Designing a nanobody against signal peptidase I

How can a binder cover greasy side chains without stranding the charges beside them? That is the problem at this site on signal peptidase I from Bacteroidota, where a helix and nearby strands mix isoleucine, leucine and phenylalanine with lysine and arginine. All structures and outcomes here come from computation, so better or worse means a predicted interface, never a measured affinity.

The target, possibly one domain of the protein: MNKDKHKKIIRDIGFSLLSEGKVIKIRADGYSMYPSVKPGSIVHIQAITEDTAPIPGEIVVWKRKSKFIVHRLIRIIQNNDNILYVTRGDSCSNEDAPDSADKLVGKVIRIEDPKGCITTGNDLIRKPYYLLNRSLVRILIIFRKLMRILH

The starting nanobody: QVQLVESGGGSVQAGGSLRLSCAASGNIFRLTIMGWFRQGPGKEREGVASISTSYGTTYYTDSVKGRFTISQDNAKNTIYLQMNSLKPEDTAMYFCAGFILGASDDDEDGVEGYWGRGTQVTVSS

Computed backbone of the complex, before any changes:
């Protein structure tokens, strides 16, 4: 079993930089935000403050068990003193469980895809076509599996 | 792909100094944190010092604070470890490492690491 103690140290440094108000770069490796964030893209993350609160349609970053989770903000639920955020990956079939604002560590202000294309500003804000995106991800996974077999 | 090459190791008497260098090449602009790790005889690998490549913020393990200094020269894509007041306990193979922070959908951690081959530091009594 690989203990990977160094990985926790490095993740903690990343969270600390965000808490100090610095922009950090994170590589997105999954398909959950396809096609807005393609696997291998670099996302630039800004901390959320009272002045930089996210709005629906923006891409936000959760801290979950010392991991970064990058999903799109769908809506905000206000219950008196509680603010809950509902997110969903652009290619996911279901919304994420609502969770508290204190677990949102940042929002995406820039995406650089593997081919070097840059997305910023209002182009980051979207209403995804989830069914199409899920279908595209299935096709991509099938093609990557086929390419490994042929080589 | 990122390649890291350490240099500057050697043998020194207790109380002496050494300066390690780590030259990075390849797709290095994606690295967010670089650092030094060490592995002594019969011990697990441990972190020594780390630096944020974008901001220069430094982090140290307690046993080296005040004695070791990590720094970077972005023009040469190189980080350094200045080791002063060396002790026999500092004897180890020293590894340079570079890291890309990542976001993942699954239970896999989100840190990709690149490692050098290491340089030996030996501190005699």
């Amino acid at each position: 079993m690989n203990k990977d103690k160094h990985k926790k140290i490095i993740r903690d440094i990343g969270f600390s930089l965000l808490s100090e108000g610095k922009v950090i770069k994170i590589r997105a490796d999954g398909y959950s935000m396809y096609p807005s964030v393609k696997p291998g893209s670099i996302v630039h993350i800004q901390a959320i403050t009272e002045d930089t609160a996210p709005i629906p349609g923006e891409i936000v970053v959760w801290k979950r068990k010392s991991k970064f989770i990058v999903h799109r903000l769908i809506r905000i639920i206000q219950n008196n003193d509680n603010i809950l955020y509902v997110t969903r990956g652009d290619s996911c079939s279901n919304e994420d469980a609502p969770d508290s604002a204190d677990k949102l560590v940042g929002k995406v202000i820039r995406i650089e895809d593997p081919k070097g294309c840059i997305t910023t500003g209002n182009d980051l804000i979207r209403k995804p076509y989830y069914l199409l995106n899920r279908s595209l991800v299935r096709i991509l996974i099938i093609f990557r599996k086929l390419m490994r077999i042929l080589h | 792909q990122v390649q890291l090459v350490e240099s500057g190791g050697g043998s020194v008497q207790a109380g002496g100094s050494l300066r390690l260098s780590c030259a990075a090449s390849g797709n290095i602009f994606r690295l967010t944190i670089m650092g030094w790790f060490r592995q002594g005889p019969g011990k697990e690998r441990e972190g020594v010092a780390s630096i944020s490549t974008s901001y220069g913020t430094t982090y140290y393990t307690d046993s080296v604070k005040g004695r070791f200094t990590i720094s970077q020269d972005n023009a040469k894509n190189t980080i350094y470890l200045q080791m002063n007041s060396l002790k026999p306990e500092d004897t180890a193979m020293y590894f340079c490492a570079g890291f890309i922070l990542g976001a993942s959908d699954d239970d896999e951690d989100g840190v990709e690491g690149y490692w050098g081959r290491g340089t030996q530091v030996t501190v005699s009594s």

Numbering runs sequentially along each chain, without an antibody numbering scheme. Every mutation is in the binder. Each variant is compared with the parent sequence, the best design up to that point.

1. In CDR3, L101 rests against target I10 and makes a backbone hydrogen bond with target R27, while G102 grazes target I26, R27 and F68. Does the L101D+G102L variant hold the target more tightly? Prediction: seemingly not; its grip loosens drastically. No reliable binding arrangement emerges. A carboxylate beside isoleucine would give up water for little in return, but the added bulk at 102 could also be responsible.

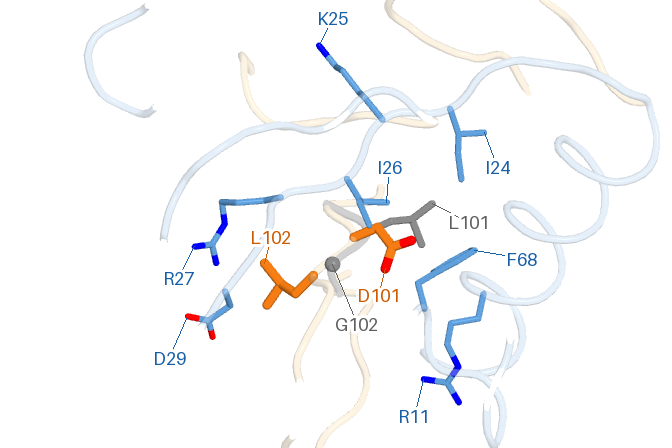
L101D+G102L near target I26, R27 and F68, with old side chains gray, new ones orange and target residues blue. Throughout, dashed lines are the polar contacts of just the one model drawn; the text counts only contacts that most of the models share.

2. T32 in CDR1 only brushes target K25. Y55 in CDR2 lies against target K22 and V23 and hydrogen-bonds to the V23 backbone. We need a binder at least as good as the parent sequence: does T32I+Y55K clear that bar? Prediction: no, it falls far short. The model cannot place it with confidence. Trading an aromatic ring for a positive charge beside target K22 is a plausible cause, though the two mutations are not separated.

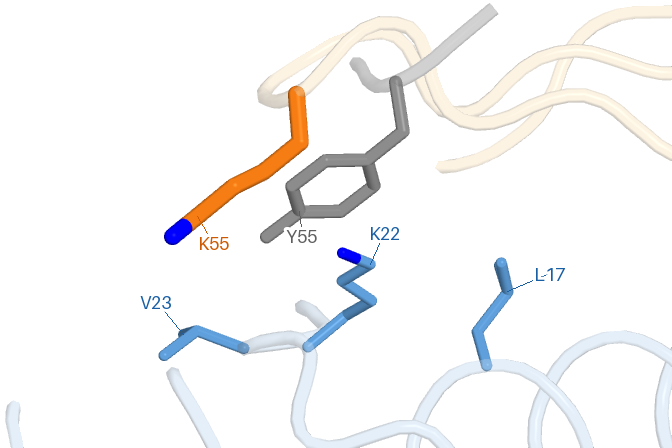
Y55K beside target L17, K22 and V23.

3. I33 in CDR1 touches target helix residues I10 and I13, and L101 shares the I10 contact. Suppose we swap in I33V+L101D: would that be an upgrade? Prediction: no, a severe downgrade, with no dependable pose. Both mutations take hydrocarbon away from target I10. L101D has now appeared in both CDR3 variants, which makes it a suspect without isolating it.

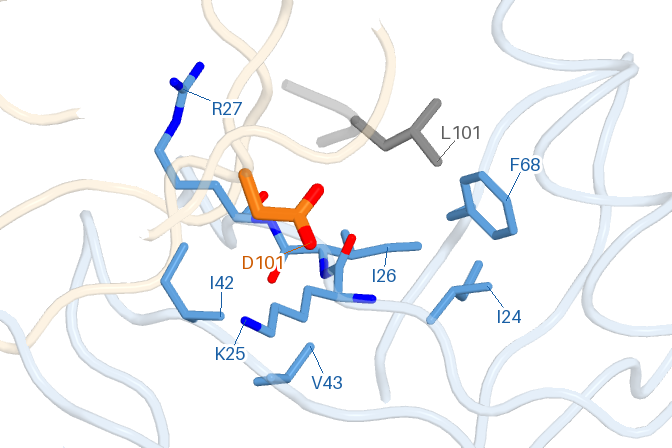
L101D overlaid on the parent's pose, near target I24, I26, R27 and F68.

4. The small S52 in CDR2 sits against target L17. Evaluate S52K: better binder, worse binder, or equivalent? Prediction: a much worse binder. The complex is too uncertain to read contacts from. A long, charged lysine probably fits poorly where a serine meets a hydrophobic helix face.

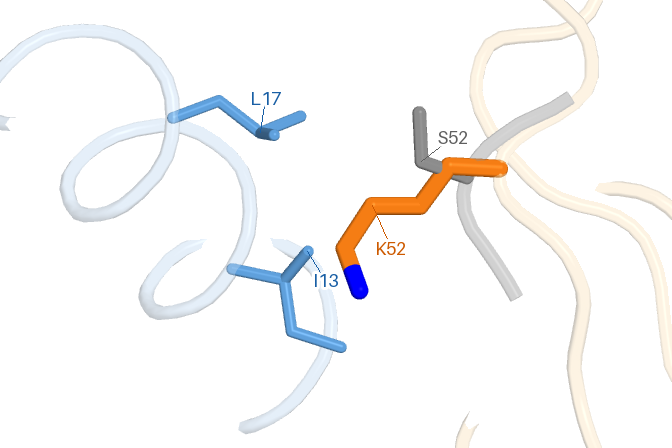
S52K beside target I13 and L17.

5. Y59, also in CDR2, leans on target I13. Does Y59W tighten the hold? Prediction: seemingly not; the grip loosens. Tryptophan still reaches I13, and binder S54 gains a hydrogen bond to target K25. However, binder S52 leaves target L17, and Y55 loses both its contact with target K22 and its bond to the V23 backbone. The larger ring appears to keep its own contact at its neighbors' expense.

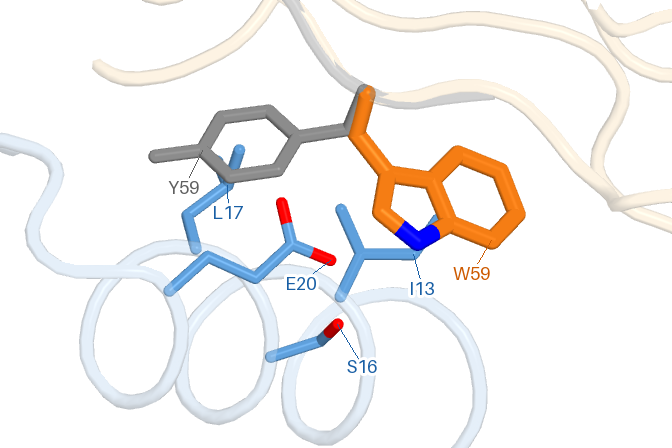
Y59W near target I13 and L17, with the old binder overlaid on the new pose.

6. In CDR3, the backbone of D106 hydrogen-bonds to target K67, and D109 forms a salt bridge with target K7 while lying near the like-charged target D4. Is D106W+D109E at least as good as the parent sequence? Prediction: no, it falls short. E109 keeps the bridge and avoids D4, and W106 settles against target D29 and G30. Yet the K67 bond from 106 disappears, and binder E112 lies less snugly against target R27. Those losses may outweigh the gains, though neither mutation can be blamed alone.

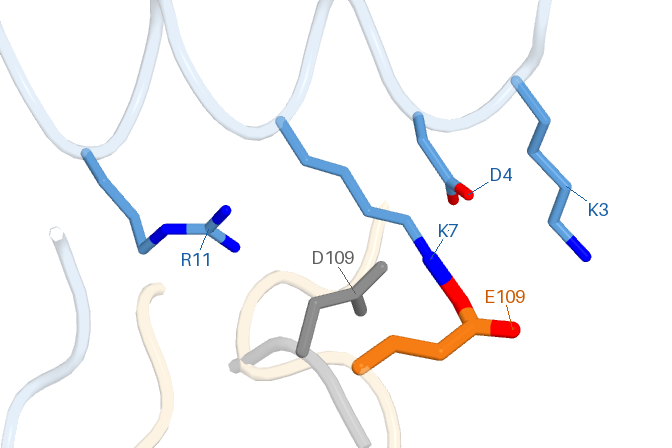
D109E among target K3, D4, K7 and R11.

7. V111 in CDR3 nestles among K7, I10 and R11 on the target helix. Would swapping in V111A be an upgrade? Prediction: no, a steep downgrade, leaving no trustworthy pose. Lysine and arginine have hydrocarbon stems, so together with isoleucine they can cradle a nonpolar group. Alanine is probably too small to fill that space.

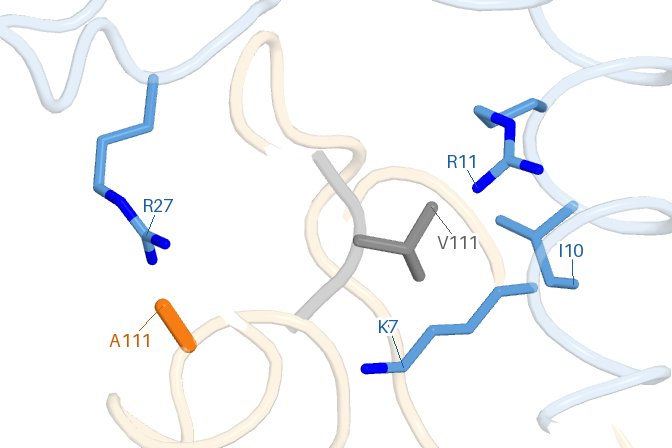
V111A overlaid on the parent's pose, near target K7, I10, R11 and R27.

8. Return to Y55, with its contacts to target K22 and V23 and its hydrogen bond to the V23 backbone. Is Y55L better, worse, or equivalent? Prediction: far worse. The model finds no convincing way to seat it. Leucine adds no charge, so repulsion cannot be the whole story at this position. Both leucine and the earlier lysine lack tyrosine's flat ring and hydroxyl, and either feature may matter.

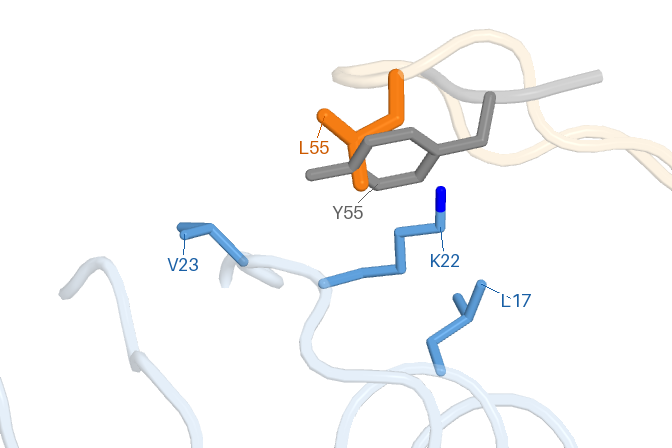
Y55L beside target L17, K22 and V23.

9. T57 in CDR2 has only glancing contact with target L17 and K22, while V111 sits among target K7, I10 and R11. Does T57V+V111E grip more tightly? Prediction: seemingly not; the hold weakens sharply, and no credible complex forms. Glutamate might look suited to K7 and R11, but it would also bring a charge up against I10. Together with V111A, this suggests a need for nonpolar bulk at 111, although T57V may contribute.

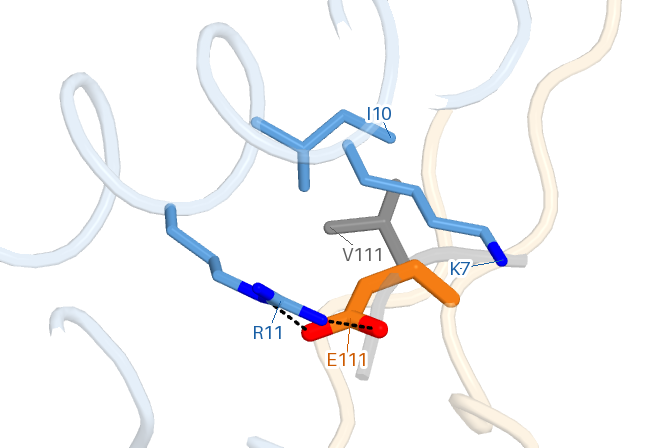
V111E among target K7, I10 and R11.

10. G102, with no side chain, only skims target I26, R27 and F68. Does G102T clear the bar set by the parent sequence? Prediction: yes, and surpasses it by a wide margin. Threonine lies against target R27, binder L101 now reaches target F68, and the backbone of binder D109 hydrogen-bonds to target R11. Binder R30 no longer sits near the like-charged R27, while E112 keeps its salt bridge to R27 with less close packing. Replacing flexible glycine may steady the loop as well as add contact. G102T joins the parent sequence.

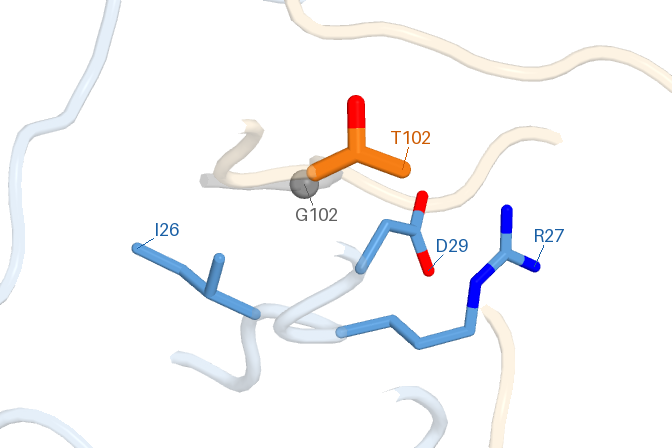
G102T beside target I26, R27 and D29.

11. L101 now touches target I10 and F68 and retains its backbone bond with target R27. Suppose we shorten it with L101V: an upgrade? Prediction: no, a large downgrade. Valine keeps the bond and F68, and picks up target I26, but loses I10. Other contacts shift too: binder I33 leaves target I10, F37 moves from target H6 to I10, and Y55 leaves target K22 and bonds to target H44. Valine seems too short to span the gap from strands to helix, so being hydrophobic is not enough.

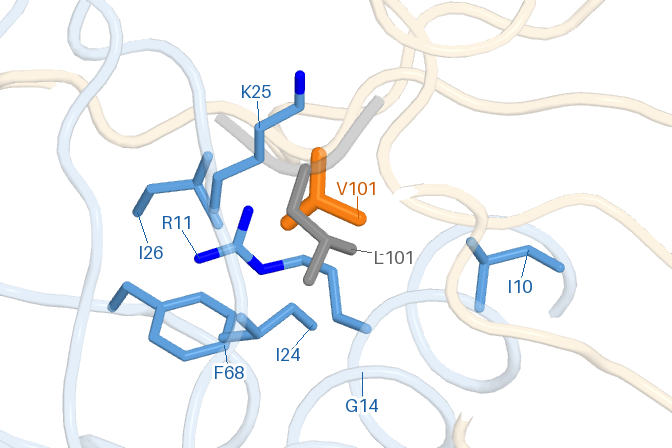
L101V among target I10, G14, I24, I26 and F68.

12. Next door, I100 lies along target R27. Evaluate I100V: better, worse, or equivalent? Prediction: about equivalent. Valine maintains the R27 contact, so isoleucine's extra carbon apparently adds little. The parent sequence keeps I100.

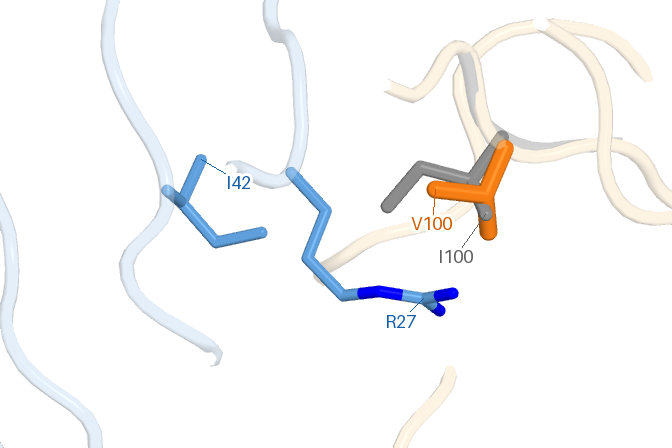
I100V near target R27 and I42.

13. T102 touches target R27, and E112 forms a salt bridge with the same arginine. Does T102K+E112M hold on more tightly? Prediction: seemingly not; the grip stays similar. K102 still contacts R27 and gains a salt bridge to target D29, at the price of putting two positive charges close together. M112 gives up the old bridge and hardly meets R27, while binder D109 and G110 gain hydrogen bonds to target S66. Gains and losses plausibly cancel, and the parent sequence is unchanged.

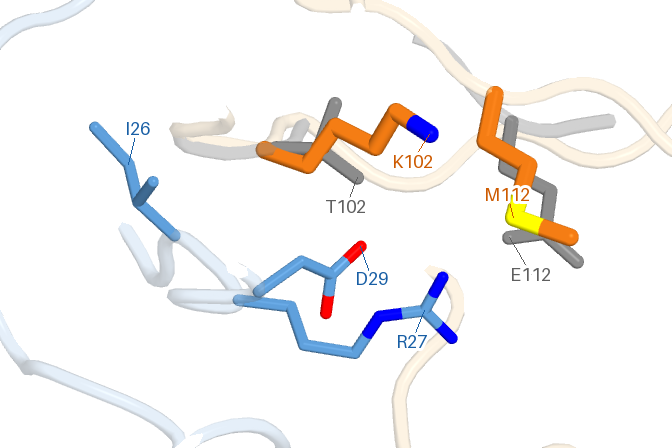
T102K+E112M near target I26, R27 and D29.

14. S54 in CDR2 makes only faint contact with target K25, while L101 lies between target I10 and F68. Does S54A+L101F at least match the parent sequence? Prediction: yes, and surpasses it. A54 has no persistent target contact. F101 preserves the backbone bond with target R27 and the contacts with I10 and F68, and extends to target G14, I24 and I26. The ring probably fills the hollow between helix and strands, consistent with the aspartate and valine results, though it is not tested apart from S54A. Both mutations enter the parent sequence.

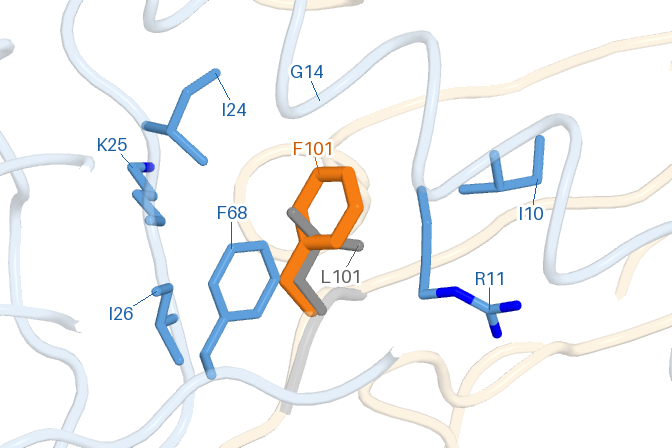
L101F among target I10, G14, I24, I26 and F68.

15. In the current parent sequence, F29 in CDR1 rests against target K25. Would F29Y be an upgrade? Prediction: no, more of a wash. The packing gives way to a backbone hydrogen bond with K25, and binder R30 gains contact with target I42. This looks like an even exchange, and F29 stays.

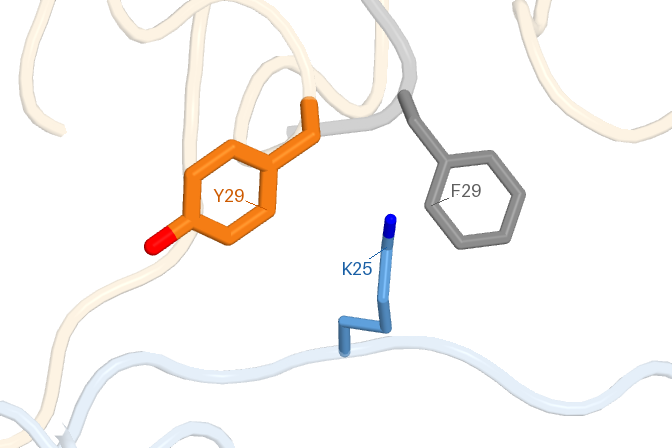
F29Y beside target K25.

The best design overall carries S54A+L101F+G102T. Its modelled interface is confident and is predicted to be far better than the starting one.

Its sequence: QVQLVESGGGSVQAGGSLRLSCAASGNIFRLTIMGWFRQGPGKEREGVASISTAYGTTYYTDSVKGRFTISQDNAKNTIYLQMNSLKPEDTAMYFCAGFIFTASDDDEDGVEGYWGRGTQVTVSS

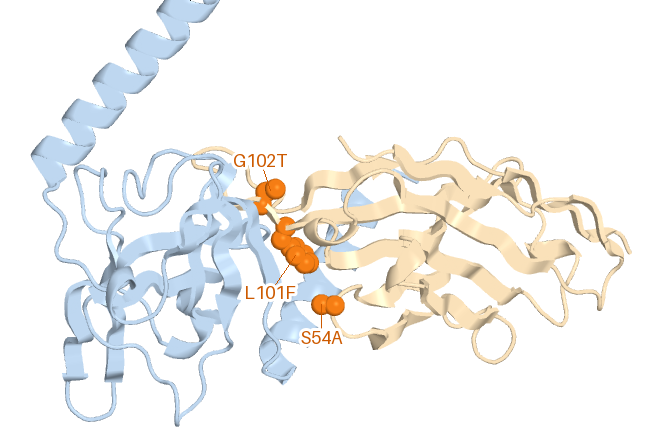
The final complex, with the target pale blue, the binder pale orange and side chains that differ from the start as orange spheres.

So what does this target want? The predictions favor a CDR3 that pairs its backbone with target R27 and D29 through binder 101 and 103, and places a large hydrophobic side chain at 101, between target I10 and I24, I26 and F68. At 102 they favor threonine over glycine, perhaps for loop shape, since its own R27 contact is not evident in the final model. They also favor valine at 111, tyrosines at 55 and 59, and a small residue at 52.

Binder I33, F37, F99 and W115 cover the target helix around H6, I10 and I13. Salt bridges join binder E44, D109 and E112 to target K5, K7 and R27, respectively, although the last can be traded for other contacts. Binder positions 29 and 100 tolerate the conservative swaps tried. The predictions argue against shrinking 101 or 111, enlarging 59, replacing Y55, or pushing charges onto the target's hydrophobic surfaces, even when an opposite charge lies close by.